Interviewer: What surface does this 80-residue minibinder cover on its target, a glycoside hydrolase family 104 protein from Paracoccaceae?

Target: MPREAILRIEGGDARARLRSLIASAEVGRAGYDAIQHGARRRPSEAPTRMTIGQIFDWVARTPGQPHAIGRYQFIPPTLRNLVRRSGLSRDTRFSPAVQDHLADLLLADAGIARFESGRLGRRDFMNNLARIWAGLPSSSGRSHYHGVAGNRATISWVSFERGMDAIYR

Starting binder: MKEEYKELLEALQKSIDAFEEMGEMAMSLGFEVQASDEGDPEDAETLFDMTRGFRGLRFAFMNIHEAVEELLREEEEEES

This is the structural model for those sequences.
Amino acid sequence: MPREAILRIEGGDARARLRSLIASAEVGRAGYDAIQHGARRRPSEAPTRMTIGQIFDWVARTPGQPHAIGRYQFIPPTLRNLVRRSGLSRDTRFSPAVQDHLADLLLADAGIARFESGRLGRRDFMNNLARIWAGLPSSSGRSHYHGVAGNRATISWVSFERGMDAIYR
Amino acid sequence: MKEEYKELLEALQKSIDAFEEMGEMAMSLGFEVQASDEGDPEDAETLFDMTRGFRGLRFAFMNIHEAVEELLREEEEEES
Repeated sequence: MPREAILRIEGGDARARLRSLIASAEVGRAGYDAIQHGARRRPSEAPTRMTIGQIFDWVARTPGQPHAIGRYQFIPPTLRNLVRRSGLSRDTRFSPAVQDHLADLLLADAGIARFESGRLGRRDFMNNLARIWAGLPSSSGRSHYHGVAGNRATISWVSFERGMDAIYR
Repeated sequence: MKEEYKELLEALQKSIDAFEEMGEMAMSLGFEVQASDEGDPEDAETLFDMTRGFRGLRFAFMNIHEAVEELLREEEEEES
């Protein structure tokens, strides 16, 4: 069995703790300044010191490589969509608070409100999260994107379930 | 041949970017259908399957892009 990522379930409320679990699977200790491993041409500034406009400028000037960025590994079309939906300007700093806010929009897309109200089952909600984040396993035990560009789940389904139990008793 | 390889890389990059965008569009639509009281769960699954398909196409085209980069590098080495 390959070594699993270490889950860090931290935060004052359930959604903060869920974001922490997701970040553990996606970037581990690299945190808010994470850049996808395969990005050979990196920005000169840490992501949290860049504006949204500077991030898109970096993407435009560095074709031919992956560009997932930040604690939740936003890819350019996802980031563009989330920025538009949140009304943030290109001058907005890509701060931890901004990254957390954008991640909450993705949690909403996955059905977190329906899950927390009991209208979406936990297994189905976990599968939705795994559709968004390749580092999370689907209920099959594998990433939904297993084998695509080296994607693989970084934790087991059992660990994911245990983490969810710790967050949502 | 260098200029032709550069033109091919630009065309490949446009396709790669398009597949990435379509993958995200399909995922967004899948969640939208899933959340609708009138949405068909099979339609949501079809859209999620499309997300995987588009990500696979993007990956395949990135491999082709890398191969063309190799050809360009070899041409540049032979001329130096």

Designer: Its two helices lie across target helices around P77 and I132 and loops around G64 and Y145. All structures and outcomes here are computed, not measured. Each trial makes two binder replacements in the best design so far; the contact partners I name are the target's.

Interviewer: Do E24D and A35V push affinity up or down?

Designer: In the first helix, E24 rests against I75 and P77 and hydrogen-bonds to T78, while A35 grazes R114. Predicted affinity goes sharply down. D24 still bonds to T78 but loses the packing, and V35 meets R114. Either the shorter acid or the bulkier valine may displace the helix.

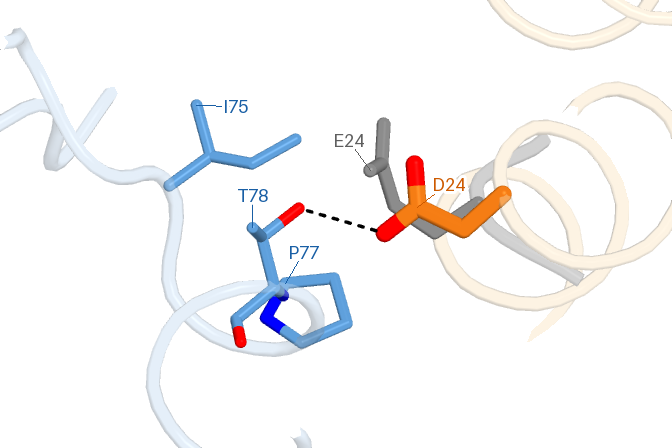
E24D, with the old side chain gray, the new one orange, and target I75, P77 and T78 blue. These views use one predicted model apiece and draw its polar contacts as dashes; only those that persist from model to model count as bonds in the text.

Interviewer: What do Q13H and F31H do to affinity?

Designer: Q13 touches P63 and bonds to G64's backbone; F31 nestles among D109, A110, N128 and I132. The pair greatly lowers predicted affinity, and no reliable pose emerges. A polar ring may suit phenylalanine's site poorly, though H13 could contribute.

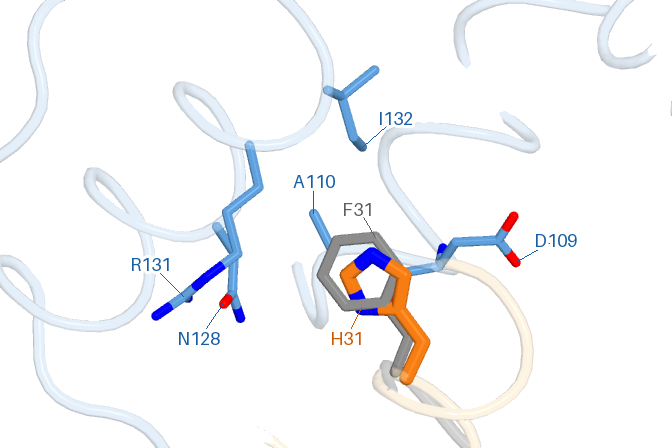
F31H overlaid on the earlier design's pose, near target D109, A110, N128 and I132.

Interviewer: I'm tempted to drop F31I with F59Y. Would I miss a better binder?

Designer: F31 fills that same site, and F59, in the second helix, contacts V148 and A149. No, drop it: predicted binding declines steeply. The pose is uncertain, so I can only infer that branched isoleucine substitutes badly for a flat ring.

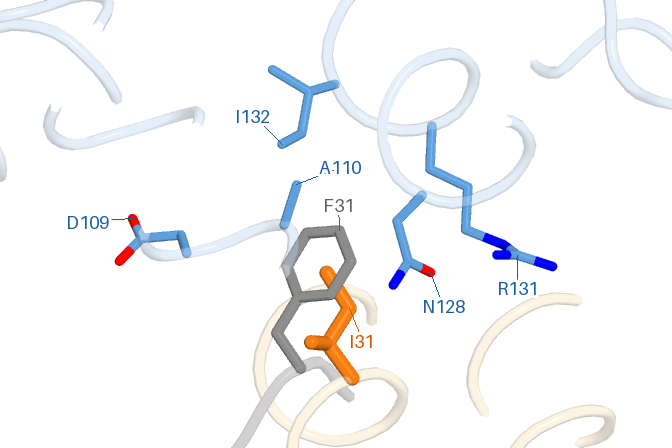
F31I near target D109, A110, N128 and I132.

Interviewer: Which way do E20L and E21R move affinity?

Designer: E20 lies against I75 and P77, and E21 forms a salt bridge with R80. Far down, by prediction. L20 keeps both contacts, but R21 merely brushes P77. Placing a positive charge near target R80 is a plausible cause.

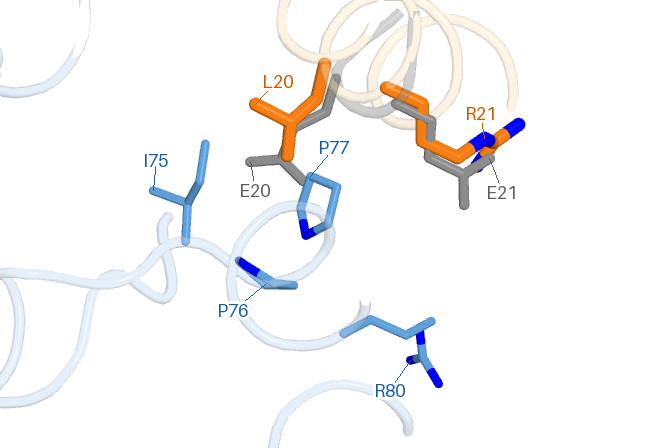
E20L and E21R beside target I75, P76, P77 and R80.

Interviewer: How do M27F and H65F affect binding?

Designer: M27 touches R131 and I132; H65 touches G64. Modelled binding weakens greatly. F27 retains only I132, F65 moves to P63, and binder E21 loses its salt bridge. A rigid ring may fit poorly where methionine can bend.

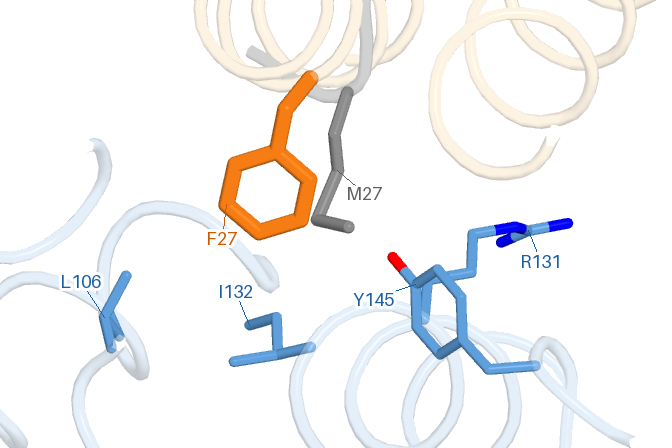
M27F among target L106, R131, I132 and Y145.

Interviewer: Would skipping Q13K with E21D cost me a better binder?

Designer: Q13 holds P63 and G64's backbone, while E21 pairs with R80. No, predicted binding declines. D21 keeps the salt bridge and K13 still touches P63, but the backbone hydrogen bond disappears, which may explain the loss.

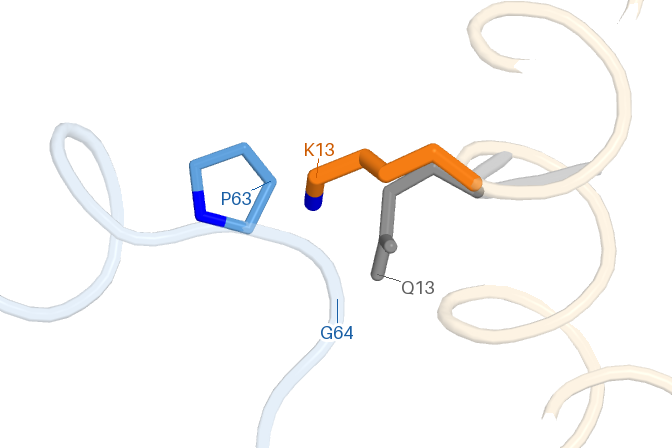
Q13K beside target P63 and G64.

Interviewer: Is it up or down for E20Y and F31N?

Designer: E20 leans on I75 and P77, and F31 sits beside I132. Predicted affinity falls a long way, with no dependable pose. Small, polar asparagine probably leaves phenylalanine's site underfilled, although tyrosine's effect isn't separated.

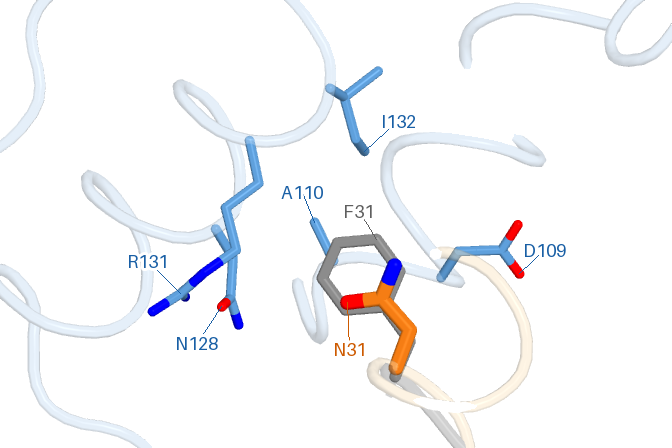
F31N overlaid on the earlier design's pose, near target D109, A110, N128 and I132.

Interviewer: What happens to affinity with E20D and E45M?

Designer: E20 has those I75 and P77 contacts, and E45 forms a salt bridge with R131. Nothing meaningful; predicted affinity holds steady, so we still build on the starting design. D20 keeps P77, and M45 lies against R131. Packing and new hydrogen bonds to target H144 and Y145 may offset the lost charge pair.

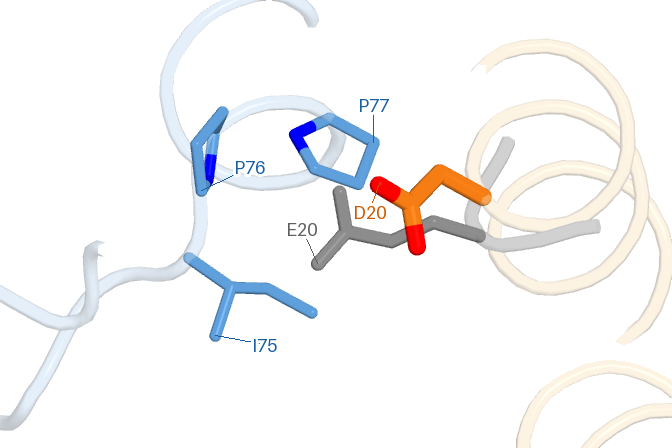
E20D beside target I75, P76 and P77.

Interviewer: Suppose I discard A35S with H65Y. Am I missing a better binder?

Designer: A35 skims R114, and H65 contacts G64. Yes, keep it: it is predicted to bind better, and both replacements carry forward. S35 still only skims R114, while Y65 spans P63 and G64. The larger ring may cover that loop better, but neither replacement is tested alone.

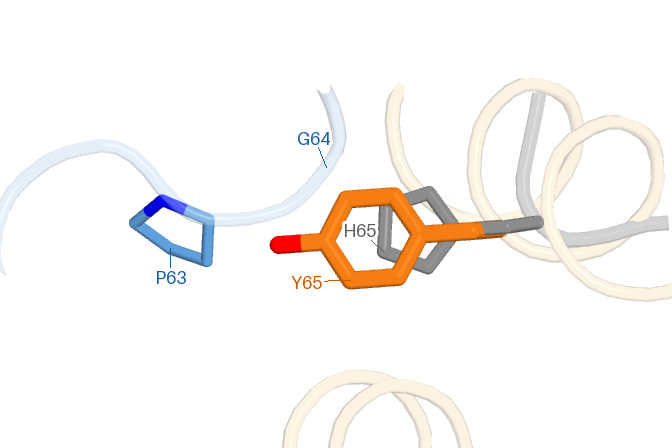
H65Y beside target P63 and G64.

Interviewer: In which direction do E21D and R52M take affinity?

Designer: E21 pairs with R80; R52 now bonds to the backbones of H144 and H146 and rests on Y145. Sharply down, the predictions say. D21 scarcely reaches R80, and M52 simply touches H144. Methionine's side chain cannot donate those hydrogen bonds, which likely contributes.

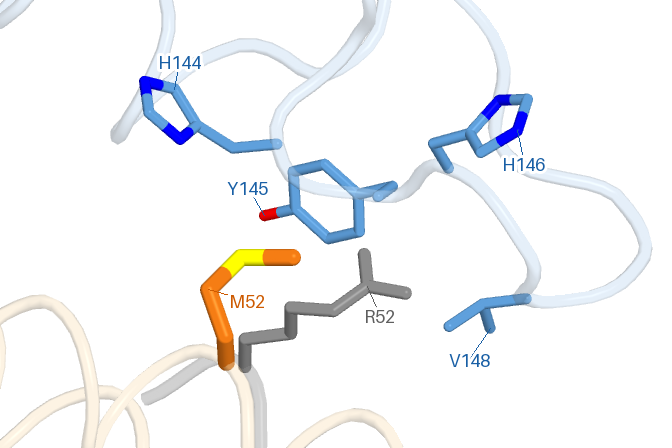
R52M beside target H144, Y145, H146 and V148.

Interviewer: What effect do F59Y and A67Q have?

Designer: F59 now contacts A149, and A67 has no lasting partner. Expected affinity stays about level, and neither is adopted. Y59 keeps A149 and Q67 finds no steady contact, so the added polar groups seem to offer little. Binder E21's salt bridge disappears without evident cost.

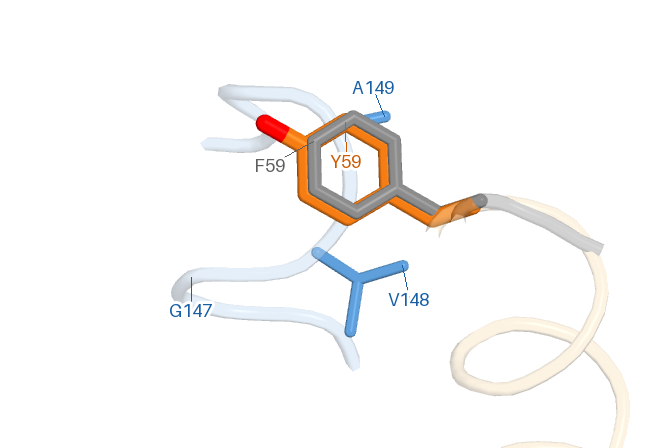
F59Y beside target G147, V148 and A149.

Interviewer: If I leave out Q34K with E66Q, do I lose a better binder?

Designer: Q34 hydrogen-bonds to N128; E66 has no consistent contact. No, predicted binding is much weaker. K34 touches N128 but brings its positive charge close to R131. That repulsion may outweigh Q66's new bond to G64's backbone, and binder E69 also loses a salt bridge with R40.

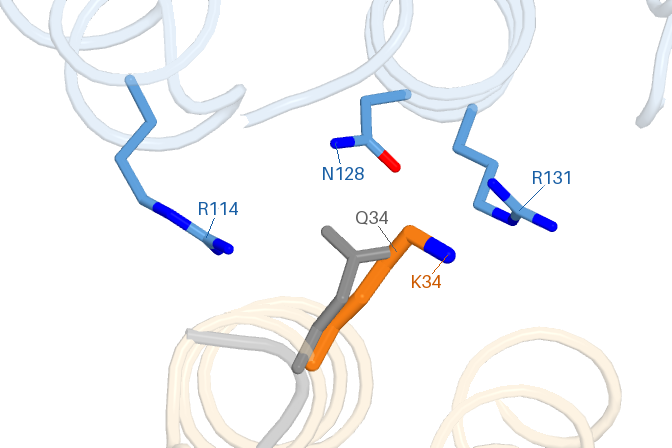
Q34K near target R114, N128 and R131.

Interviewer: Do F31Y and T51G send affinity higher or lower?

Designer: F31 occupies its site by A110 and I132, and T51 touches Y145. Far lower, as modelled, without a trustworthy pose. The site may not accommodate a hydroxyl, or glycine may loosen the second helix.

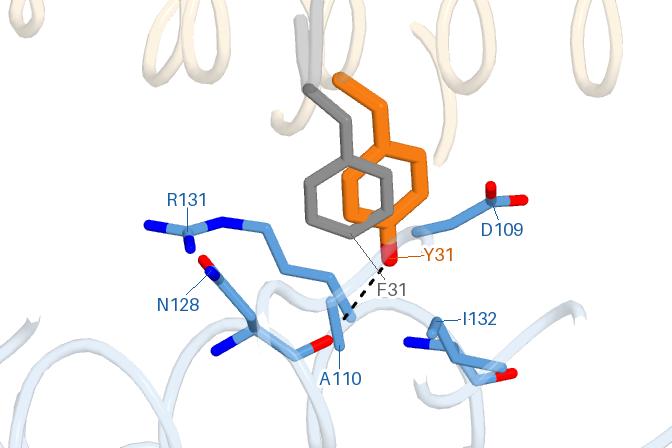
F31Y near target D109, A110, N128 and I132.

Interviewer: What do G56A and R58A do to binding?

Designer: G56 hardly reaches V148, and R58 only grazes Q65 and P66. They raise predicted affinity, and both carry forward. A56 settles against V148, while A58 has no steady partner. Binder F48, R52 and R55 also gain contacts along the Y145 loop. The new methyl at 56 may fill a gap and steady the helix, though removing arginine could help too.

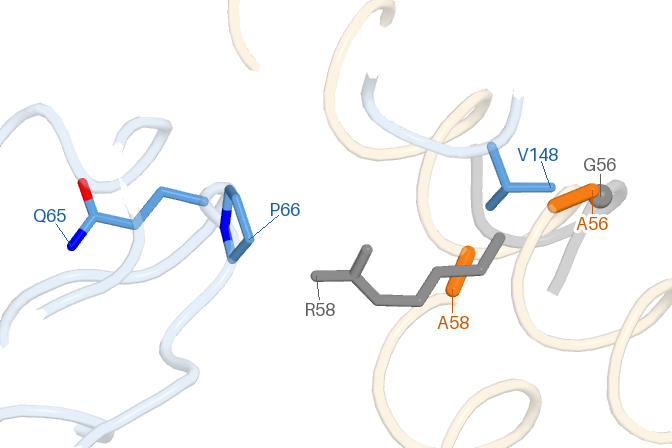
G56A and R58A near target Q65, P66 and V148.

Interviewer: Would setting aside R52Q with Y65T mean missing a better binder?

Designer: R52 grips H144, Y145, H146 and V148, and Y65 covers P63 and G64. No, computed binding declines. Q52 bonds to H144 but loses the backbone bonds and V148; T65 retains only G64. Both smaller side chains probably cover their loops less well.

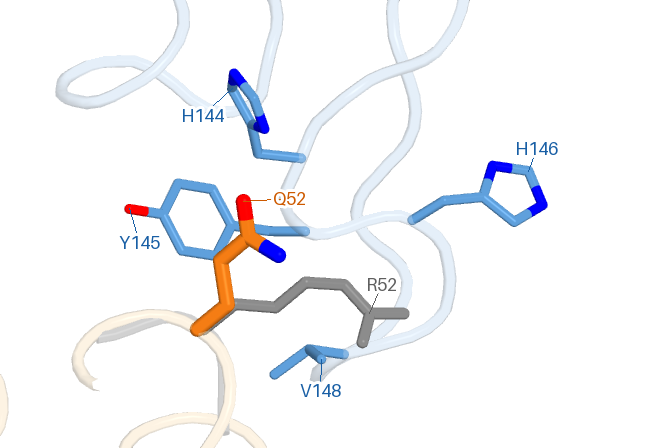
R52Q beside target H144, Y145, H146 and V148.

Interviewer: I'd welcome your opinion on E24H and Y65H: up or down?

Designer: E24 touches P77 and bonds to T78, while Y65 spans P63 and G64. Neither direction, it seems from the predictions, so neither is kept. H24 contacts P77 and N81, perhaps compensating for T78. H65 keeps both loop contacts, suggesting tyrosine isn't essential.

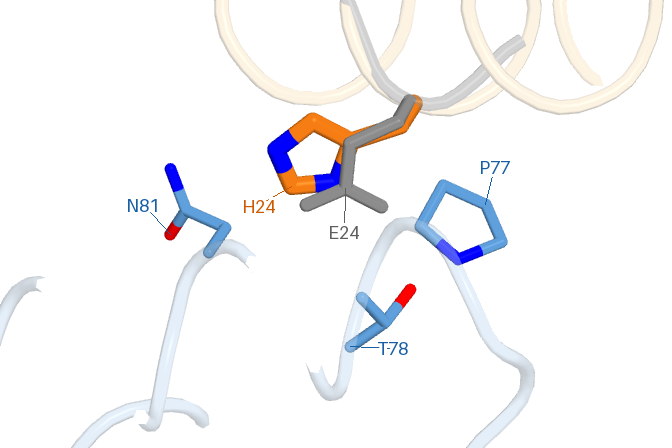
E24H beside target P77, T78 and N81.

Interviewer: Which design comes out best overall?

Designer: The one carrying A35S, G56A, R58A and H65Y, predicted to bind far better than the start, with a confidently modelled interface.

Final binder: MKEEYKELLEALQKSIDAFEEMGEMAMSLGFEVQSSDEGDPEDAETLFDMTRGFRALAFAFMNIYEAVEELLREEEEEES

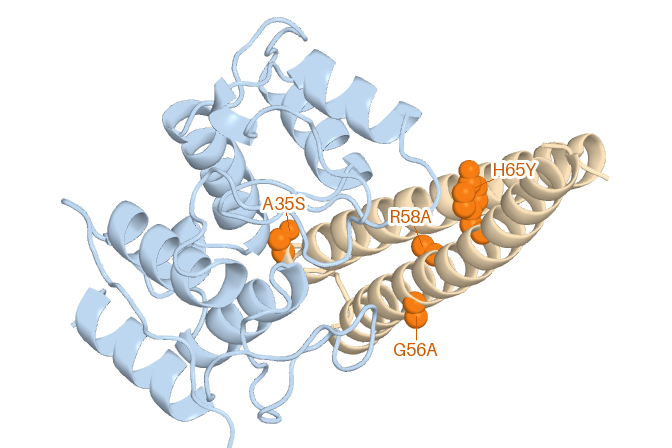
The final complex, with the target pale blue, the binder pale orange, and side chains that differ from the start as orange spheres.

Interviewer: So what does this target want from a binder?

Designer: On the binder's first helix, the predictions favor phenylalanine at 31, against target A110 and I132. Every alternative tried loses a reliable pose, though always alongside another replacement. They also lean toward flexible methionine at 27 and hydrogen-bonding glutamines at 13 and 34.

On the second helix, they favor arginine at 52 to hold the backbone around target Y145, alanine at 56 against V148 together with alanine at 58, and a polar ring at 65 over P63 and G64. Binder positions 20, 24, 45 and 59 tolerate some change. As far as paired replacements can show, avoid positive charges at 21 and 34, which face target arginines.